The target is a bacterial bifunctional deaminase-reductase C-terminal domain-containing protein from Ferroplasmaceae.

Target sequence: MIPYIIINVAMSINGKISAINGRYRISNDIDINRVMEIRKNVDGVLLGANSVKVDNPVLNYAKNRIILDEKLRLNDNYNVFDGKIKSYIFSRNNKKIKNAEIIILDDLSITSILKKLYDMGIKSILVEGGSNVINQFIDKKIFDEFYIFINPGLILDGIPLFKEEMKLNYKISMEGDGLLLNIKDINNF

Starting minibinder sequence: GDARIQAWVDKVFAMMGPTLTQVLRADDPEIGEQMIDFMVEGLGQNYAAEFGAPPEETERFKAVVRARLKASVPDDHRRAAARQ

In silico complex, binder last:
Amino acid sequence: MIPYIIINVAMSINGKISAINGRYRISNDIDINRVMEIRKNVDGVLLGANSVKVDNPVLNYAKNRIILDEKLRLNDNYNVFDGKIKSYIFSRNNKKIKNAEIIILDDLSITSILKKLYDMGIKSILVEGGSNVINQFIDKKIFDEFYIFINPGLILDGIPLFKEEMKLNYKISMEGDGLLLNIKDINNF
Amino acid sequence: GDARIQAWVDKVFAMMGPTLTQVLRADDPEIGEQMIDFMVEGLGQNYAAEFGAPPEETERFKAVVRARLKASVPDDHRRAAARQ
Repeated sequence: MIPYIIINVAMSINGKISAINGRYRISNDIDINRVMEIRKNVDGVLLGANSVKVDNPVLNYAKNRIILDEKLRLNDNYNVFDGKIKSYIFSRNNKKIKNAEIIILDDLSITSILKKLYDMGIKSILVEGGSNVINQFIDKKIFDEFYIFINPGLILDGIPLFKEEMKLNYKISMEGDGLLLNIKDINNF
Repeated sequence: GDARIQAWVDKVFAMMGPTLTQVLRADDPEIGEQMIDFMVEGLGQNYAAEFGAPPEETERFKAVVRARLKASVPDDHRRAAARQ
């Protein structure tokens, strides 16, 4: 058994999820509020280590914070280790991190991580990024819901969401000054 | 001026990939038209902000972008709209 999986990400009109030379606010307040409601209704929020390093998020309203850090390169200084919300790090390595429980797995495939999360009683998760983590879910088509918020701005020098070009089946709606895609299926060309 | 418009249009289209442009070619013409409108308005705002462009120049830019985006939509998209 694996958890119910919701993927959510924001990107620029040209498919970038972050700017290389600085922070760019991609989401608007309406989209932020939608994401906060999802966080309140899932058992955990999952991020890759690079997203923790780049964005240093608090993950407000999360019941559990789940960080994927294969080589355990993060230190104590990030907001996800403030002790206010339970934090788990999935890793190959053991290292003392203040306010985090390290879960050592020999097999750090996304499937093995999800099975472990389910056995721990985490039956639903929101995957918030980054690109590398999201593409692992895409590669195996492991998601029950998948949302992409598109900001009308351009990011000239940024990190792409998709590692390769994809064929999308989706529904759309307006969300403030942006566009929300509800992805129904995703395939290679 | 119009040289600035053409240069920026070329740059914008160089930055878009098949994943995003496929949305313009969706079999559902309502979706394709909504995406064209969204992209034109968003790219127009970017142009105005980038160059401090006056409204009439920004509208000329938006018209060029819209024409380029619509040229990438197949005839089947328009016929599908008639069938819906």

All structures and binding effects here were computed, and would need experiments to confirm them.

The first mutant, N46Q, was examined for binding, and the prediction was parity with the starting design, which remained the reference (the best design so far). On binder helix 3, glutamine kept asparagine's contacts with target G153 and L154 and added a hydrogen bond to the L154 backbone, without evident benefit.

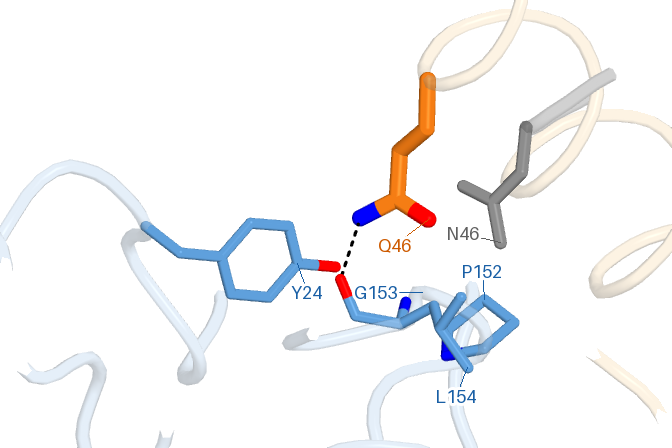
N46Q near target G153 and L154, with the old side chain gray, the new one orange and target residues blue. Here and below, any dashes link polar atoms that lie close in one sampled model; the discussion ignores those that don't recur across predictions.

On this prediction, G42Y made binding much weaker. Glycine on helix 3 had only grazed target P152, and with tyrosine the binder could not be placed reliably. There was probably no room for a ring.

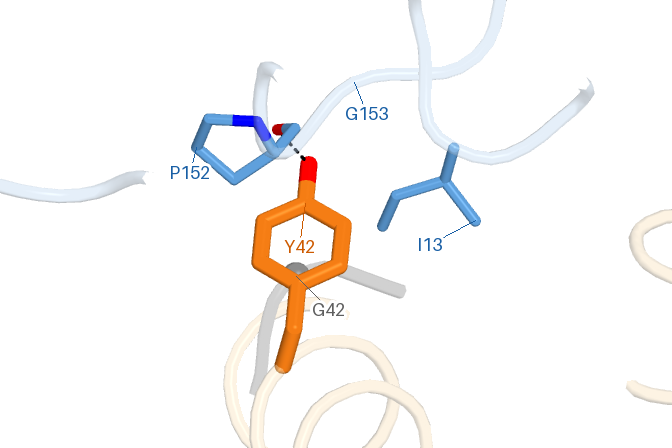
G42Y beside target I13, P152 and G153.

In the model, D76I appeared to leave the binder better at binding, and this mutant became the reference. Aspartate on helix 4 had made no consistent contact, whereas isoleucine lay against target F189, a plausible hydrophobic match. The binder also shifted, bringing its T21 onto F189 and its P18 off it, so the gain may not have been purely local.

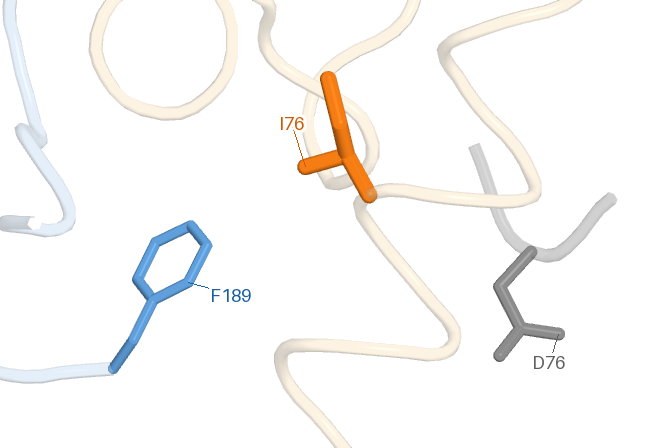
D76I and target F189, with the old binder overlaid on the new pose.

Taken on its own, F38V strongly disfavored predicted binding. From helix 3, phenylalanine had nestled among target I13, I150, P152, G178 and L179. Valine gave no dependable binding arrangement, presumably being too small to fill this largely nonpolar patch.

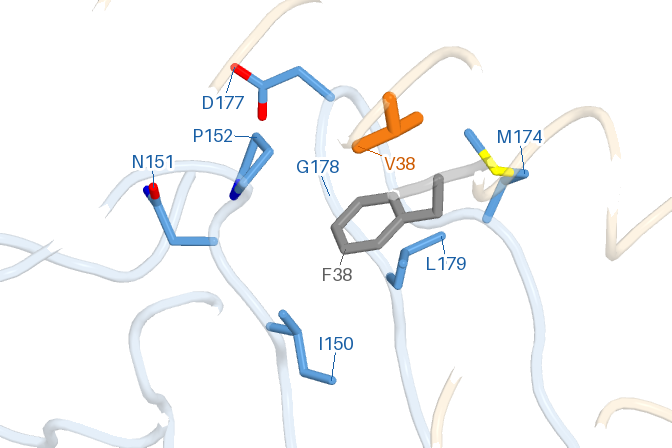
F38V among target I150, P152, M174 and L179.

For W8V+L43I, computed binding came out level with the reference. Binder W8, on helix 1, had only brushed target L154, and valine made no lasting contact. On helix 3, isoleucine kept leucine's contact with target I13 but lost L154, suggesting that some packing there was dispensable.

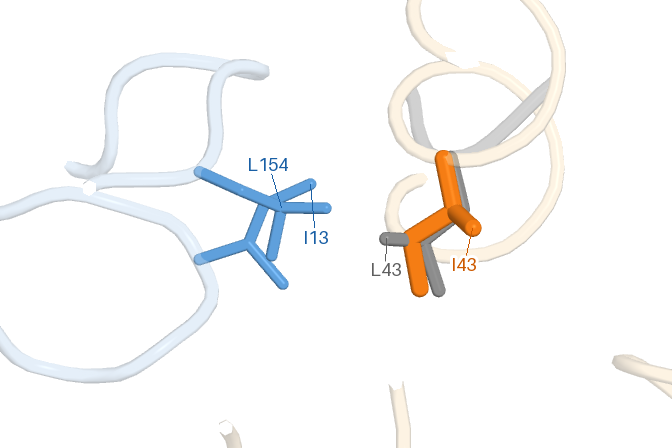
L43I with target I13 and L154.

F38H+G42Q was predicted to weaken binding greatly. A smaller, more polar ring replaced the well-packed binder F38, while a long side chain replaced glycine beside target I13 and P152. No reliable complex emerged, and either mutation could have been responsible.

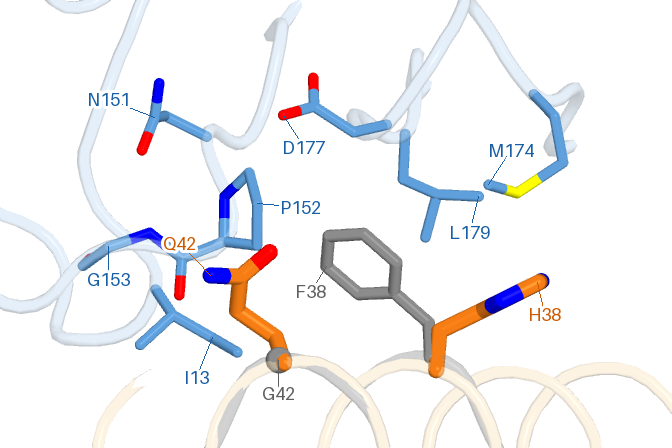
F38H+G42Q overlaid on the earlier pose, near target I13, P152 and L179.

F38L left the binder far worse at binding in the model. Although leucine is hydrophobic, it yielded no convincing replacement for phenylalanine's fit against target I150, P152 and L179. The patch seemed to need the breadth of a large aromatic ring.

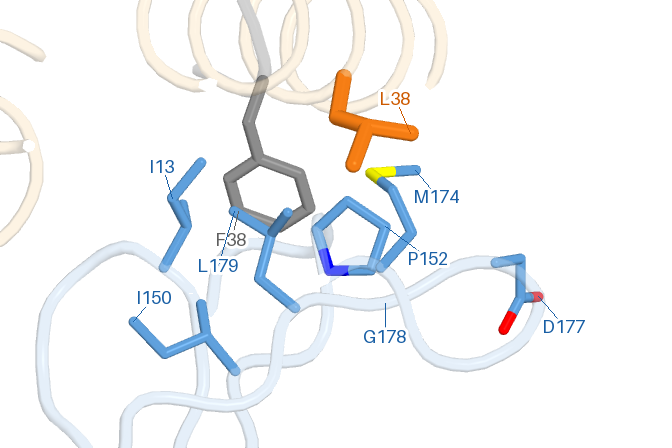
F38L facing target I13, I150, P152 and L179.

By itself, I31M appeared neutral for predicted binding. Methionine on helix 3 retained isoleucine's contacts with target Y170 and I172 and also reached K171. Meanwhile, binder D27 lost its salt bridge to target K167, perhaps offsetting the extra packing.

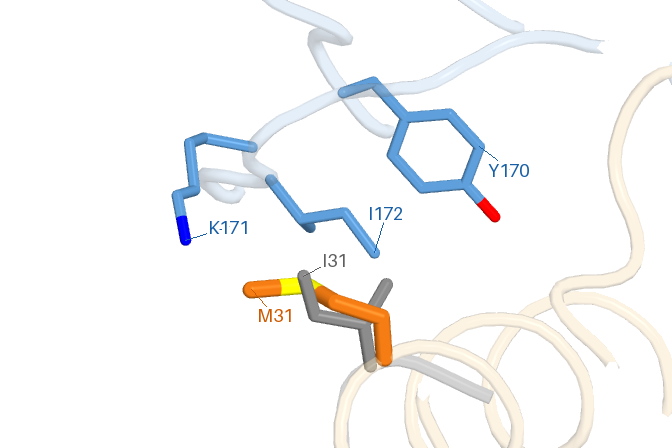
I31M alongside target Y170, K171 and I172.

When T21R+I31M was examined, the result was a large predicted loss against the reference. Threonine on helix 2 had touched target E165 and F189. Arginine formed a salt bridge with E165 but lost F189, as did binder I76, while binder M31 traded target Y170 for K171. Since I31M alone had been neutral, T21R was the likely cause, alone or in combination.

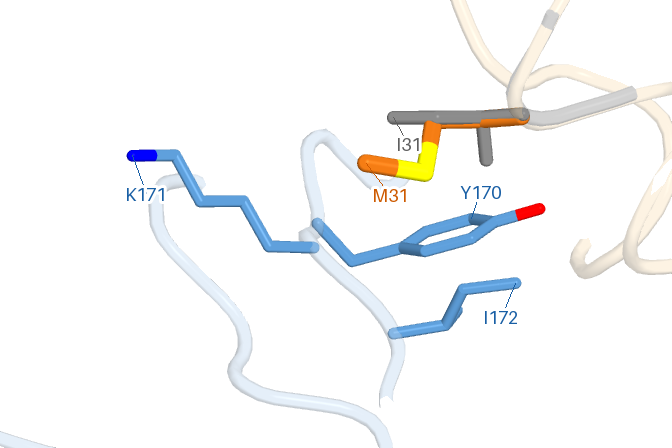
I31M in the double mutant, with target Y170, K171 and I172.

On this prediction, A80R weakened binding sharply. Alanine on helix 4 had rested on target F189, but arginine found no stable partner. The binder shifted and its T21 also left F189, suggesting that a long, charged side chain fitted poorly beside this ring.

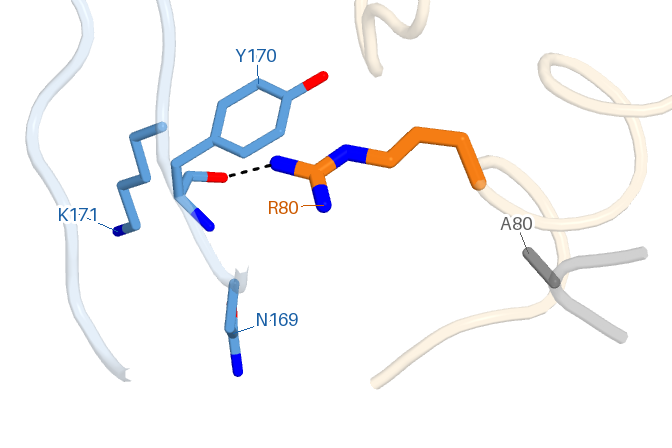
A80R near target N169, Y170 and K171, with the old binder overlaid on the new pose.

In the model, G42A improved binding, and it joined D76I in the reference. Where glycine had skimmed target I13 and P152, alanine settled against P152. Its methyl group probably filled a gap too small for tyrosine, and alanine also generally stabilizes helices relative to glycine.

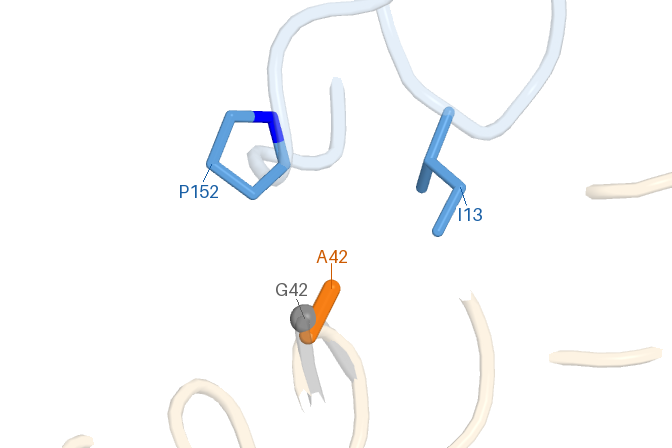
G42A next to target I13 and P152.

Taken alone, F38W appeared neutral for computed binding and was not kept. Tryptophan preserved phenylalanine's contacts, added target N151 and M174, and hydrogen-bonded to the target D177 backbone. This supported the idea that a large aromatic ring mattered, although further enlargement earned nothing.

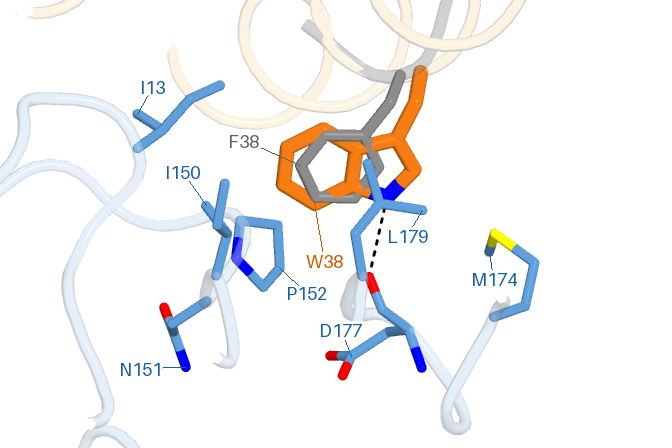
F38W among target I150, P152, M174, D177 and L179.

For Q22A, the predicted result was a gain in binding, and the mutation was carried forward. Glutamine on helix 2 had contacted target F162, M166 and L168 and hydrogen-bonded to the E164 backbone. Alanine still touched F162 and L168, while its own backbone formed hydrogen bonds with those of M166 and L168. A shorter side chain may have let the main chains fit together more closely.

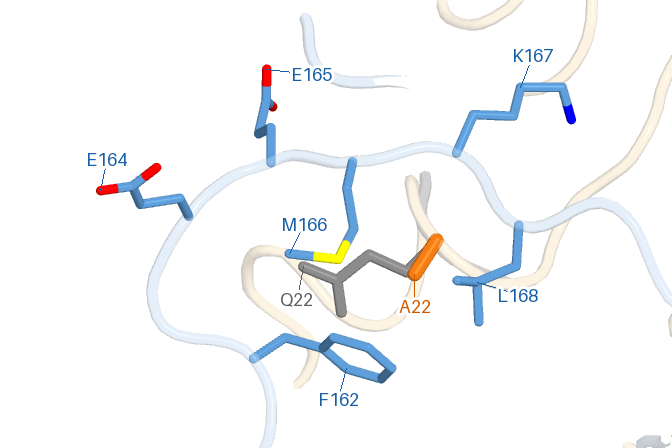
Q22A with target F162, E164, M166 and L168.

R25G+A26I was predicted to strengthen binding, and both mutations entered the reference. Glycine at the end of helix 2 gave up arginine's packing and hydrogen bond with target Y170. In the following loop, alanine had scarcely reached target K167, whereas isoleucine lay against N169 and Y170. Binder D27 also gained hydrogen bonds to target N169. The loop seemed better seated, but neither mutation could be credited separately.

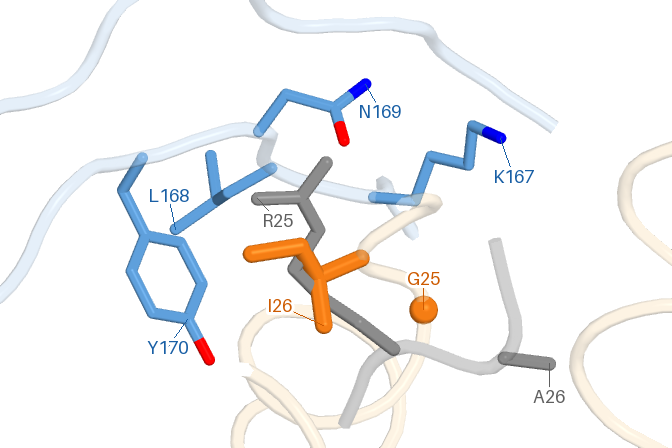
R25G+A26I near target K167, N169 and Y170, with the old binder overlaid on the new pose.

A22N left modelled binding no better or worse, so alanine stayed. Asparagine kept contact with target F162 and L168, added packing on E165 and M166, and replaced alanine's main-chain pairing with hydrogen bonds to the E164 and M166 backbones. Being shorter than glutamine, it may have fitted more easily.

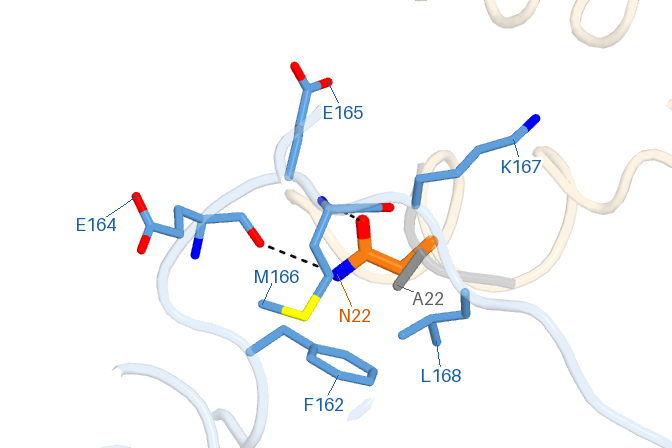
A22N beside target F162, E164, M166 and L168.

On its own, I26V appeared to make little difference to predicted binding. Valine touched target N169 and Y170 just as isoleucine had, so the smaller branched side chain apparently sufficed in this loop.

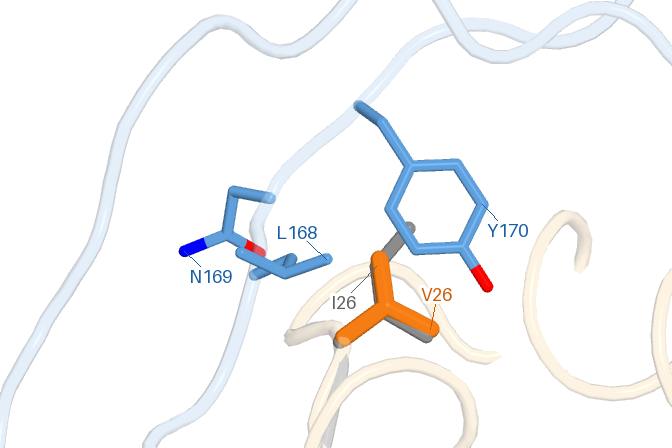
I26V against target N169 and Y170.

Binding was computed for A42Y, and it fell far below the reference. Tyrosine kept alanine's contact with target P152 but lost I13, and the distant binder residues I26 and D27 lost interactions with target N169. Together with G42Y, this suggested that bulk here disturbed how the whole binder sat.

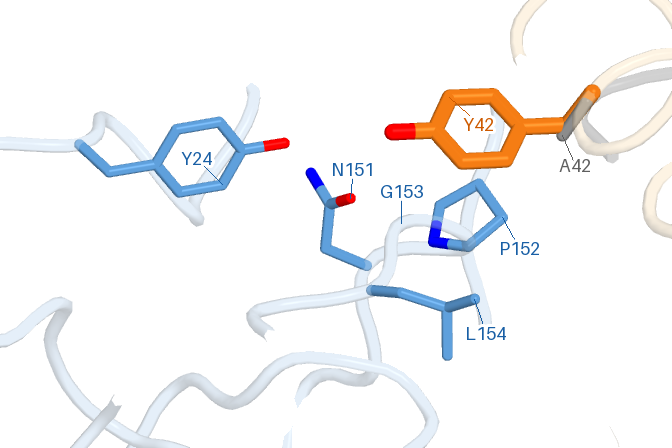
A42Y near target Y24, P152 and L154, with the old binder overlaid on the new pose.

On this prediction, G1S+M15S left binding about the same, and the reference stood. Binder position 1 made no persistent contact either way. On helix 1, serine exchanged methionine's packing on target L156 for hydrogen bonds to target N14 and K16. Binder W8 and K11 picked up L156, possibly compensating.

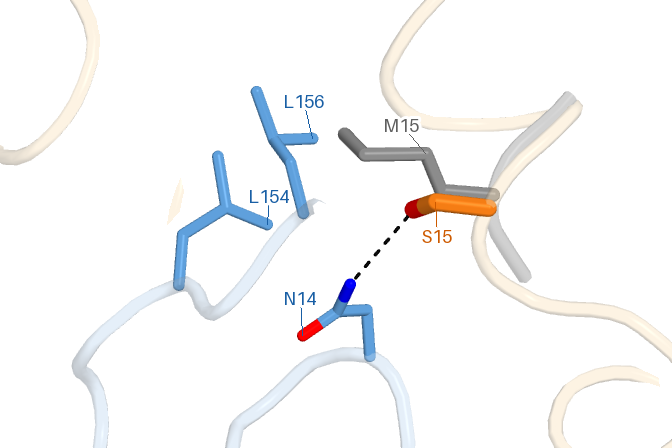
M15S with target N14, L154 and L156.

The best design overall was D76I+G42A+Q22A+R25G+A26I, which was predicted to bind far better than the start and gave a confidently modelled interface.

Final sequence: GDARIQAWVDKVFAMMGPTLTAVLGIDDPEIGEQMIDFMVEALGQNYAAEFGAPPEETERFKAVVRARLKASVPDIHRRAAARQ

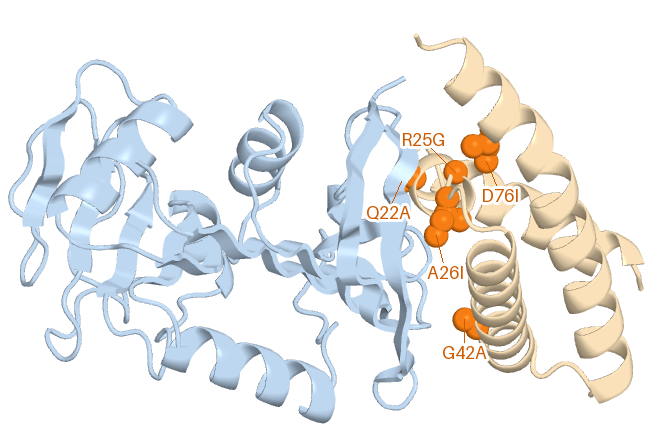
The final complex, with the target pale blue, the binder pale orange and side chains that differ from the start as orange spheres.

Overall, the predictions favored a large aromatic residue, phenylalanine or tryptophan, at binder position 38, against target I13, I150, P152 and L179, with a small alanine nearby at binder position 42. Along target F162 to Y170, they favored a short side chain at binder position 22, alanine or asparagine, with hydrogen bonds to the target backbone. They also favored binder G25 together with isoleucine or valine at 26. Around target F189, the preferred binder residues were T21, A80 and a hydrophobic I76, although the direct I76 contact did not persist in the final model.

The changes to avoid, on these predictions, were smaller aliphatic residues at binder position 38, tyrosine at 42, and arginine at 80 and probably at 21. Extra hydrogen bonds or salt bridges did not by themselves ensure better predicted binding, which seemed to depend more on how well each side chain fitted its space.